Student: The target is a response regulator from Oligoflexus sp., possibly just one domain of it: MGRILAVDDSEVILAELQTILKKDGHEVFVAPNGAAGVAMAQQVAPLDVIITDFNMPEMNGVELTQAIKKDSRFSQTSIVMLTTENSTELRKQGLDAGVRVWIVKPVHGESLCKVIGKLLKPKAA

The starting nanobody, numbered sequentially along its chain, is: QVQLVESGGGLVQAGGSLRLSCAASGRTSSILLSGWFRQAQGKEREFVATIDLLNGKIYYTNSVKGRFTISRDDATNTVYLQMNSLKPEDTAIYYCAAADYYIAGGGTTAEGYNYWGQGTQVTVSS

Co-folded model of the target and the binder:
Amino acid sequence: MGRILAVDDSEVILAELQTILKKDGHEVFVAPNGAAGVAMAQQVAPLDVIITDFNMPEMNGVELTQAIKKDSRFSQTSIVMLTTENSTELRKQGLDAGVRVWIVKPVHGESLCKVIGKLLKPKAA
Amino acid sequence: QVQLVESGGGLVQAGGSLRLSCAASGRTSSILLSGWFRQAQGKEREFVATIDLLNGKIYYTNSVKGRFTISRDDATNTVYLQMNSLKPEDTAIYYCAAADYYIAGGGTTAEGYNYWGQGTQVTVSS
Repeated sequence: MGRILAVDDSEVILAELQTILKKDGHEVFVAPNGAAGVAMAQQVAPLDVIITDFNMPEMNGVELTQAIKKDSRFSQTSIVMLTTENSTELRKQGLDAGVRVWIVKPVHGESLCKVIGKLLKPKAA
Repeated sequence: QVQLVESGGGLVQAGGSLRLSCAASGRTSSILLSGWFRQAQGKEREFVATIDLLNGKIYYTNSVKGRFTISRDDATNTVYLQMNSLKPEDTAIYYCAAADYYIAGGGTTAEGYNYWGQGTQVTVSS
């Protein structure tokens, strides 16, 4: 069971993510854009995972990742980029910013739940 | 959603060659990584080779560099492992693996993959 924030400017995608992740036993928070995502993260901390889309107006998913990773409260929070963007340059930018997992849409709920489960497992220091 | 079937294993003398095939079916367009792992009797499953299907980048474990080649055929959704100059220590069950997500640094570990084949035995006699 984890505390998960989903950030996407599509209401349909947010509803799908809530359904999938709540069914898998997680507490789910949502935000409709990057700035709202940062604000929500600060309000509901701590978070285990933030799932963000890349293509969002004004603050994209990479910029959101950078903003979150500047805050030490989220140093252990895993960032998942869930996006239609499928380029090596963009994936490199996300990974350099601190994105832990890259997934190209459409996401399959079983695969998402598996990777979330891997991210929630304790790791050897 | 994705099914992987290995073929091409068998018995070969040291110094010989084998070519393993991994045919993928189902939702193959979502696959981002494909690779090969092996497990010798009494040992943990170990990384052999991977290909990043987005950028074509390939990684090998050190013990197979220069002897093994991973390649793909997108028209048939098949990934190959060409194994040359085989040694007795290459004896193992070889598993094809694939992932529809990319975990940072995970392409060389079993945790980076979520689809697995049943395995094919490779035996290299001295």

Tutor: All structures and outcomes here are model predictions, so experiments might show something different.

Student: What would you expect from changing the binder's Leu54 to Ile, Tyr101 to Phe and Tyr115 to Thr?

Tutor: Expect much weaker binding, likely. Originally, Leu54 in CDR2 rests against target Asn86, Ser87, Thr88 and Arg91. In CDR3, Tyr101 hydrogen-bonds to target Lys118 and Tyr115 to target Ser111. Removing one hydroxyl and pulling back the other may cost both bonds, but the variant has no reliable pose to inspect.

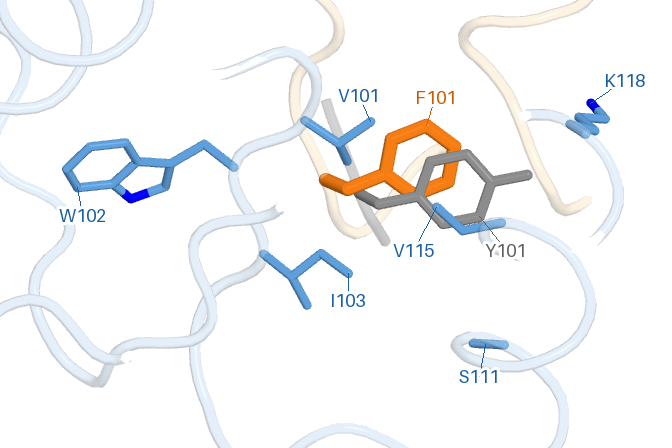
Binder Tyr101 to Phe near target Ile103, Val115 and Lys118, with the old side chain gray, the new one orange and target residues blue. Each close-up shows one of several predicted models, with close polar atoms joined by dashes; the description keeps to bonds found in a majority of the models.

Student: Is the Leu54 to Val variant a stronger binder?

Tutor: No, it is predicted to be weaker. Valine only grazes target Asn86 and Thr88, and the CDR3 contacts shift, some gained and some lost. This patch seems to need more reach than valine offers.

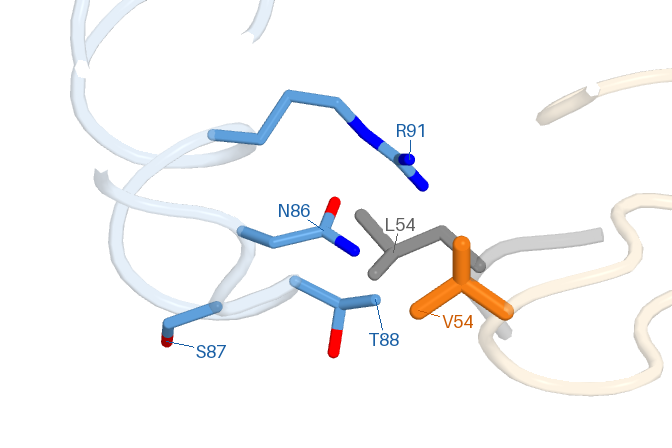
Binder Leu54 to Val beside target Asn86, Ser87, Thr88 and Arg91.

Student: True or false: Leu32 to Gln, Tyr101 to Phe and Asn114 to Asp would outperform the baseline, still our starting design.

Tutor: False, the prediction is far worse. In CDR1, Gln32 only brushes target Val104, where leucine packed. Phe101 keeps hydrophobic contacts but cannot hydrogen-bond to target Lys118. In CDR3, Asp114 trades a bond to target Ser111 for a salt bridge with that lysine. Binder Leu54 also loses most of its contacts, and no single replacement can be blamed.

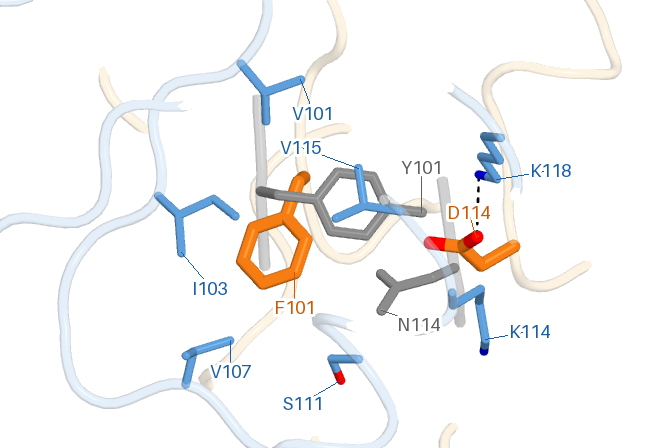
Binder Tyr101 to Phe and Asn114 to Asp near target Ser111, Lys114, Val115 and Lys118.

Student: What about Leu32 to Met, Leu54 to Ile and Tyr115 to Arg?

Tutor: Expect much weaker binding, probably. The nanobody adopts a different pose, with Met32 against target Arg100 and Lys118, and Ile54 against target Lys114, Val115 and Lys118. Arg115 finds no lasting partner. The new contacts apparently cannot compensate for the original arrangement.

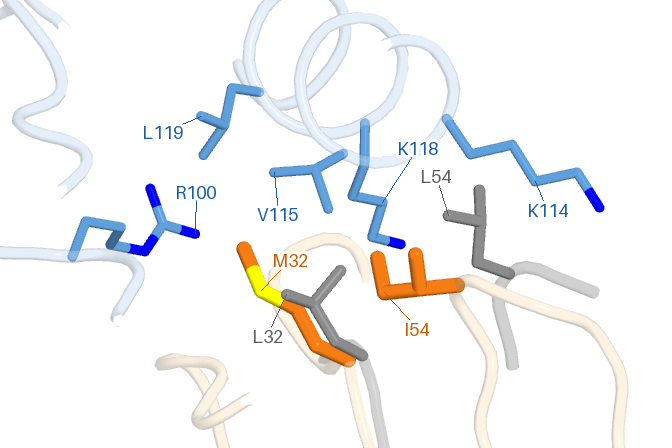
Binder Leu54 to Ile and Leu32 to Met near target Arg100, Lys114, Val115 and Lys118, with the old binder laid onto the new pose.

Student: Do Ser30 to Asn, Leu32 to Gln and Ser34 to Met make a stronger binder?

Tutor: Yes, stronger in the prediction, and this becomes the baseline. Ser30 had no stable contact, whereas Asn30 hydrogen-bonds to the backbone of target Val104 and Pro106. Gln32 swaps leucine's packing for bonds to target Arg91 and the backbone of target Trp102. Position 34 stays out of contact. Amides suit exposed backbone, which may explain the gain, though Gln32 was also in a losing combination.

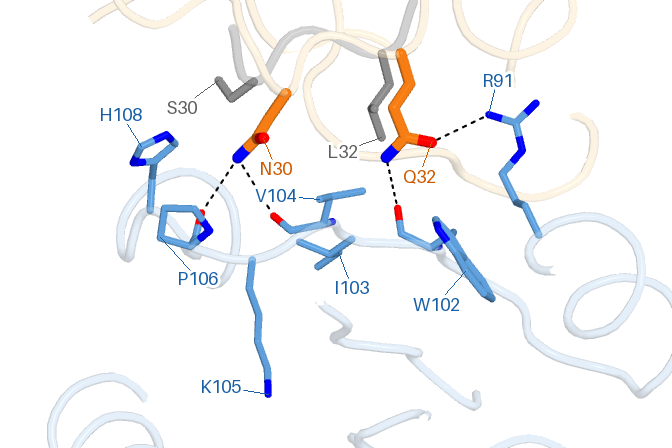
Binder Leu32 to Gln and Ser30 to Asn near target Arg91, Trp102, Val104 and Pro106.

Student: True or false: Asp52 to Gly, Tyr102 to Glu and Ala104 to Gln would beat that baseline.

Tutor: False, it is predicted to fall far short, with no dependable pose. Glycine removes CDR2's salt bridge to target Arg91. In CDR3, Tyr102 packs against target Arg91 and Leu95, while its backbone and Ala104's pair with those of target Trp102 and Arg100, respectively. Losing the ring or crowding that pairing could also contribute.

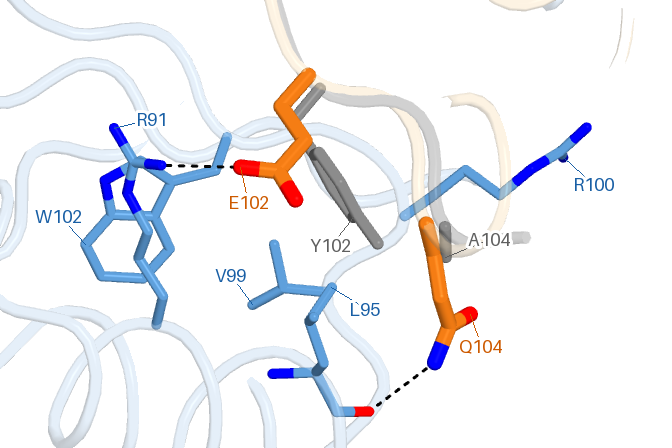
Binder Tyr102 to Glu and Ala104 to Gln near target Arg91, Leu95, Arg100 and Trp102.

Student: What would you expect from Asn30 to Lys, Tyr102 to Asp and Ala104 to Ser?

Tutor: Again, expect far weaker binding and no convincing pose. Asn30's amide is gone, and an acid again replaces the ring against target Leu95. A carboxylate probably suits that hydrophobic spot poorly despite the nearby arginine, but the three effects cannot be separated.

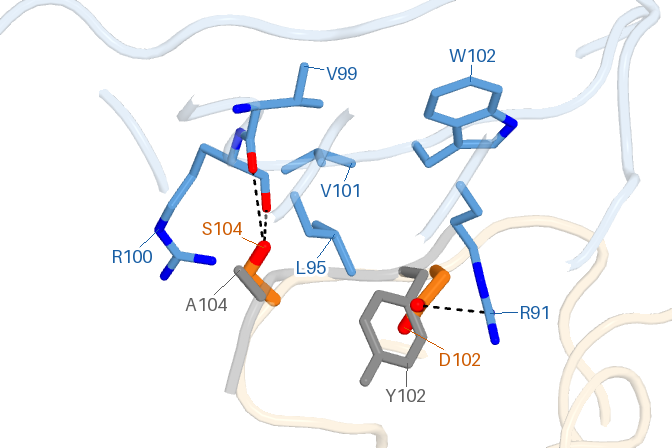
Binder Tyr102 to Asp and Ala104 to Ser near target Arg91, Leu95, Arg100 and Trp102.

Student: Is Asn30 to Ile alone a stronger binder?

Tutor: No, it is modelled as weaker. Isoleucine's side chain cannot bond to the backbone of target Val104 and Pro106, and it makes no lasting contact instead. Some CDR3 packing goes too. This suggests that the amide itself matters.

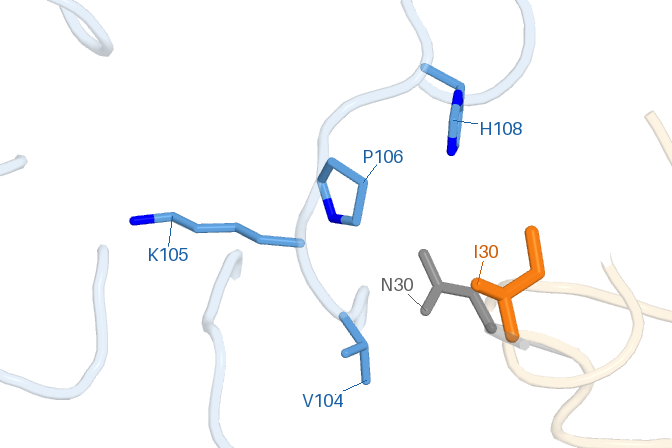
Binder Asn30 to Ile near target Val104, Lys105, Pro106 and His108.

Student: True or false: Asn55 to Thr, Glu111 to Gln and Tyr113 to Lys would outperform the baseline.

Tutor: False, it is computed to do far worse, and its placement is uncertain. In the baseline, Asn55 in CDR2 touches target Thr88, while Glu111 and Tyr113 in CDR3 lie by target Lys118. Removing an acid and adding a base near that lysine might cause repulsion.

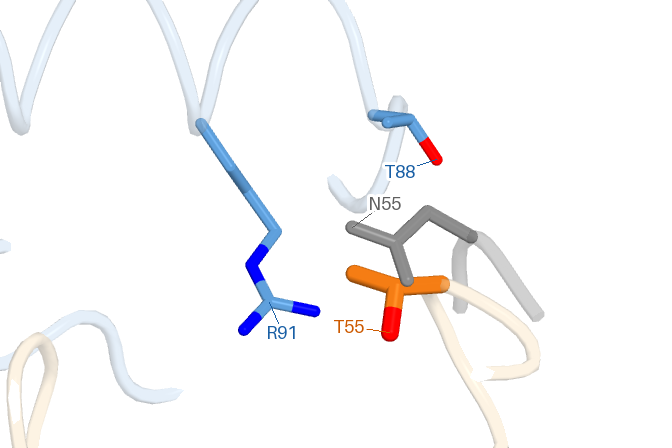
Binder Asn55 to Thr near target Thr88 and Arg91.

Student: What would you expect from just Asn55 to Asp?

Tutor: Expect roughly unchanged binding, so the baseline stays. Aspartate keeps the contact with target Thr88 and adds a salt bridge to target Arg91. That arginine already pairs with binder Asp52, so perhaps a second acid adds little.

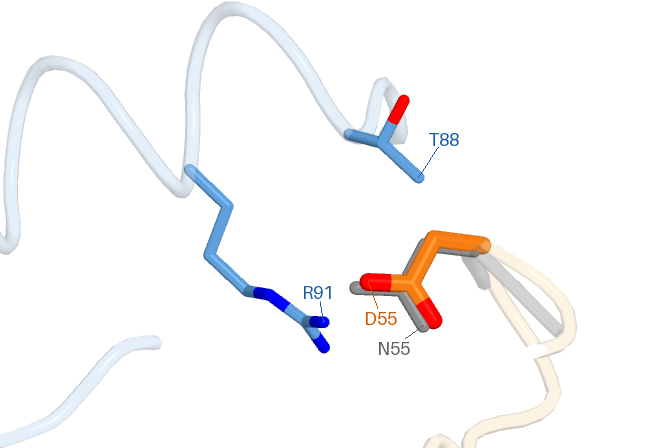
Binder Asn55 to Asp near target Thr88 and Arg91.

Student: Do Gln32 to Leu, Asn55 to Asp and Ala110 to Glu give a stronger binder?

Tutor: No, a weaker one is predicted. Leucine forfeits glutamine's bonds to target Arg91 and Trp102. Asp55 forms its bridge again, and Glu110 in CDR3 merely skims target Lys118. Since Asp55 alone was neutral, losing Gln32 is the likeliest cause, though Glu110 may contribute.

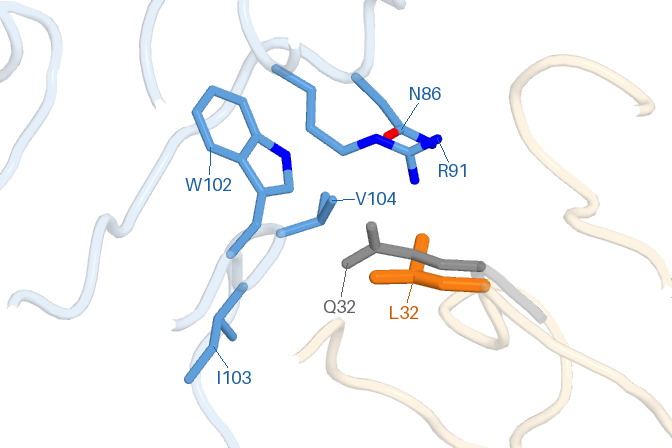
Binder Gln32 to Leu near target Asn86, Arg91, Trp102 and Val104.

Student: True or false: Asn114 to His would outperform the baseline.

Tutor: False, it is predicted to underperform. Histidine keeps the hydrogen bond to target Ser111 and adds packing against that serine and target Lys114. The contacts do not explain the decline.

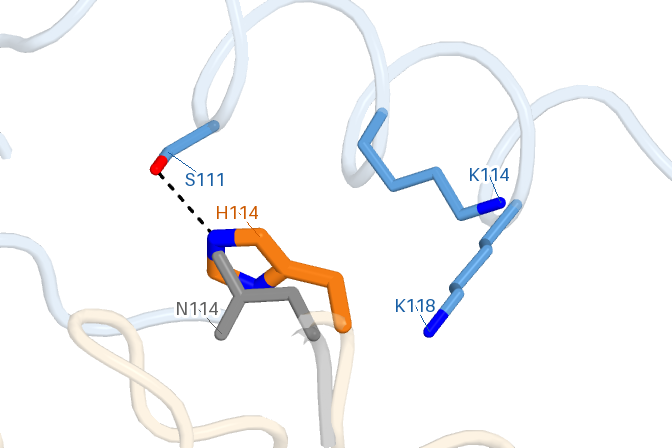
Binder Asn114 to His near target Ser111, Lys114 and Lys118.

Student: What would you expect from Asp100 to Asn?

Tutor: Expect weaker binding, likely. This CDR3 position loses its hydrogen bond to target Ser111, and binder Asn30 loses its bonds to the target backbone as well. The carboxylate is probably the better acceptor and may help hold both loops in place.

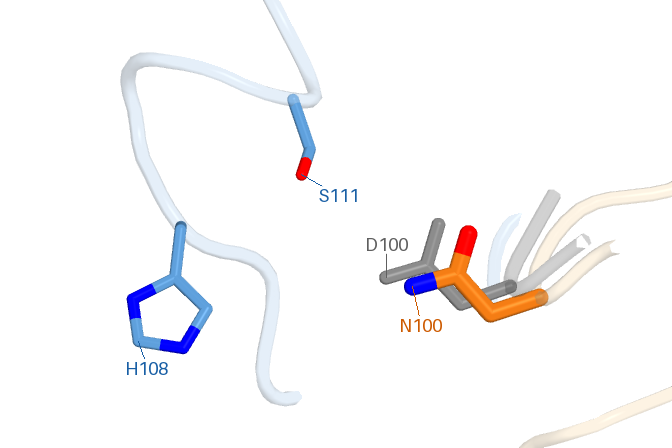
Binder Asp100 to Asn near target His108 and Ser111.

Student: Is the Gly106 to Glu variant a stronger binder?

Tutor: Yes, it is predicted to be stronger and becomes the baseline. Glycine at this CDR3 position had no regular contact, while glutamate forms a salt bridge with target Arg100. Unlike Arg91, that arginine had no acidic partner on the binder, which may be why this charge helps.

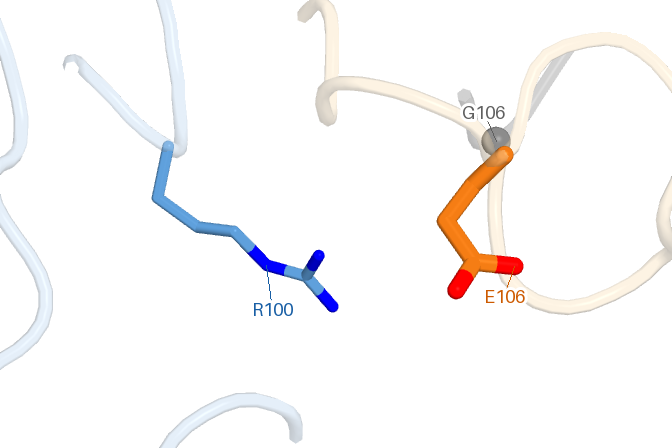
Binder Gly106 to Glu beside target Arg100.

Student: True or false: Arg27 to Lys, Gln32 to Asn and Ala104 to Gly would beat the new baseline.

Tutor: False, the prediction is much worse, without a trustworthy pose. Arg27 in CDR1 packs against and hydrogen-bonds to target His108, which lysine may not reproduce. Asn32 may be too short to bridge target Arg91 and Trp102, and glycine could loosen the backbone pairing with target Arg100.

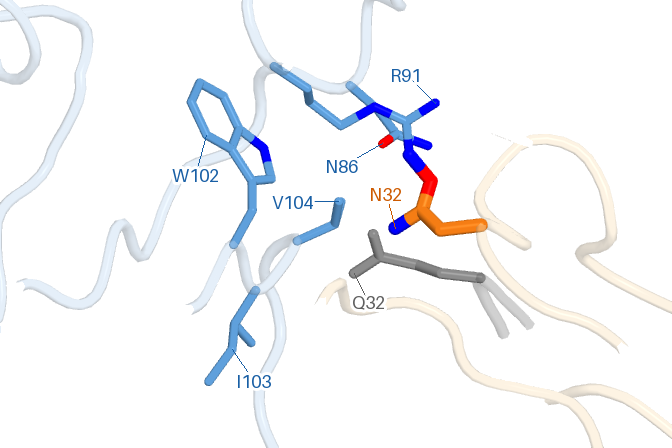
Binder Gln32 to Asn near target Arg91, Trp102 and Val104.

Student: What about Leu54 to Asp, Tyr102 to Met and Glu106 to Tyr?

Tutor: Expect far weaker binding, probably, as no credible pose emerges. The replacements put a charge where leucine packs against target Asn86 through Thr88, remove the ring against target Leu95, and give up the bridge to target Arg100. Any of these could matter.

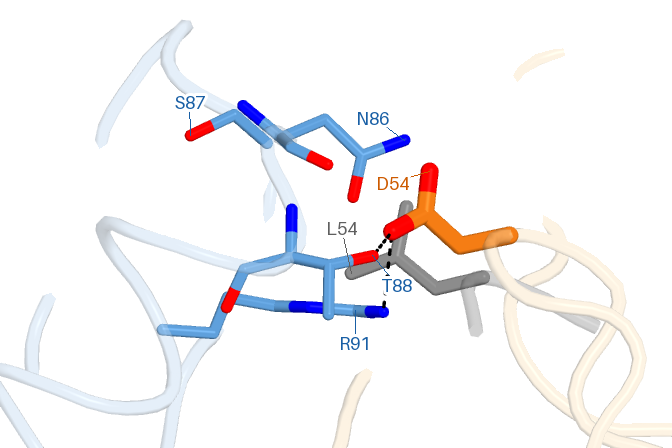
Binder Leu54 to Asp near target Asn86, Ser87, Thr88 and Arg91.

Student: Do Leu54 to Met, Ile103 to Phe and Tyr115 to Arg make a stronger binder?

Tutor: No, a much weaker one by prediction. Met54 stops packing against target Thr88, while Arg115 keeps the bond to target Ser111. In CDR3, Phe103 retains isoleucine's contacts with target Val101 and Val115 and also reaches target Lys118 and Leu119. That lysine gains a bridge to binder Glu106 but loses its bonds to binder Tyr101 and Tyr113, so the bulkier ring may be displacing it.

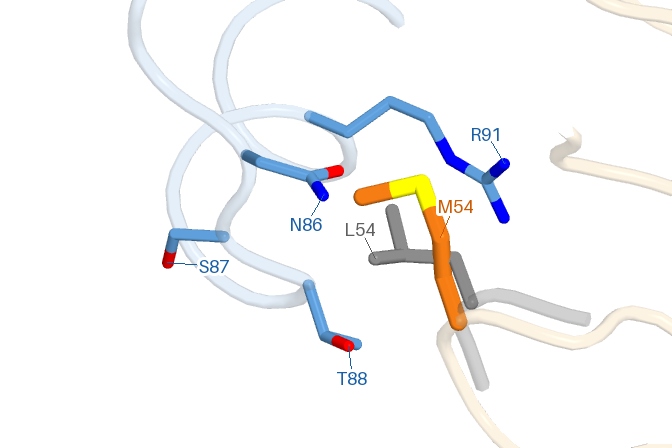
Binder Leu54 to Met near target Asn86, Ser87, Thr88 and Arg91.

Student: True or false: Ala99 to Ser, Gly107 to Ala and Tyr113 to Gln would outperform the baseline.

Tutor: True, it is predicted to, and all three CDR3 replacements are kept. Positions 99 and 107 make no sustained target contact before or after, and Gln113 preserves the backbone bond to target Lys118. Binder Asn114 gains a hydrogen bond to target Lys114. The benefit may come indirectly from loop shape, but the contacts leave that open.

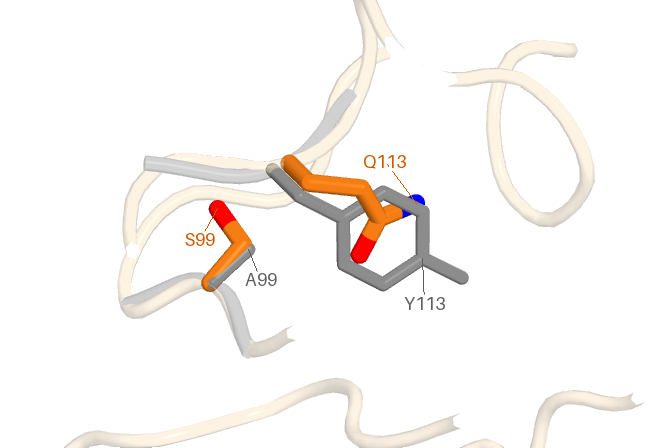
Binder Tyr113 to Gln and Ala99 to Ser, with no target residue close enough to be drawn.

Student: Which design is best overall?

Tutor: That one, predicted to bind far better than the start, with a confidently modelled interface. It carries Ser30 to Asn, Leu32 to Gln, Ser34 to Met, Ala99 to Ser, Gly106 to Glu, Gly107 to Ala and Tyr113 to Gln: QVQLVESGGGLVQAGGSLRLSCAASGRTSNIQLMGWFRQAQGKEREFVATIDLLNGKIYYTNSVKGRFTISRDDATNTVYLQMNSLKPEDTAIYYCAASDYYIAGEATTAEGQNYWGQGTQVTVSS

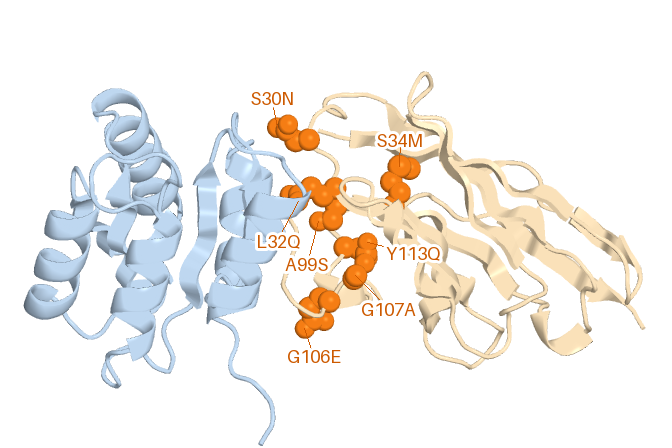
The whole final complex, with the target pale blue, the binder pale orange and side chains that differ from the start as orange spheres.

Student: So what does this target want from a binder?

Tutor: The predictions favor a CDR3 that pairs its backbone with target Arg100 and Trp102 and covers the neighboring hydrophobic surface. That means binder Tyr101 against target Ile103 and Val115, binder Tyr102 against target Leu95, and binder Ile103 against target Val101 and Val115, followed by a small Ala104. These were only changed in combinations, so their individual importance is uncertain.

Around that core, they favor amides at binder positions 30 and 32 for the target's exposed backbone, and leucine at 54 against target Asn86 through Thr88. Acids fit at binder 52 for target Arg91, at 100 for target Ser111 and at 106 for target Arg100. Binder Arg27 holds target His108, and binder Asn114 and Tyr115 also bond to target Ser111.

They disfavor shortening Leu54, making position 30 hydrophobic, neutralizing Asp100, putting histidine at 114, and combinations that strip the ring from binder Tyr102 or the hydroxyl from Tyr101. Extra contacts alone do not guarantee a gain: an acid is predicted to help beside an unpaired target arginine, but not beside one already paired.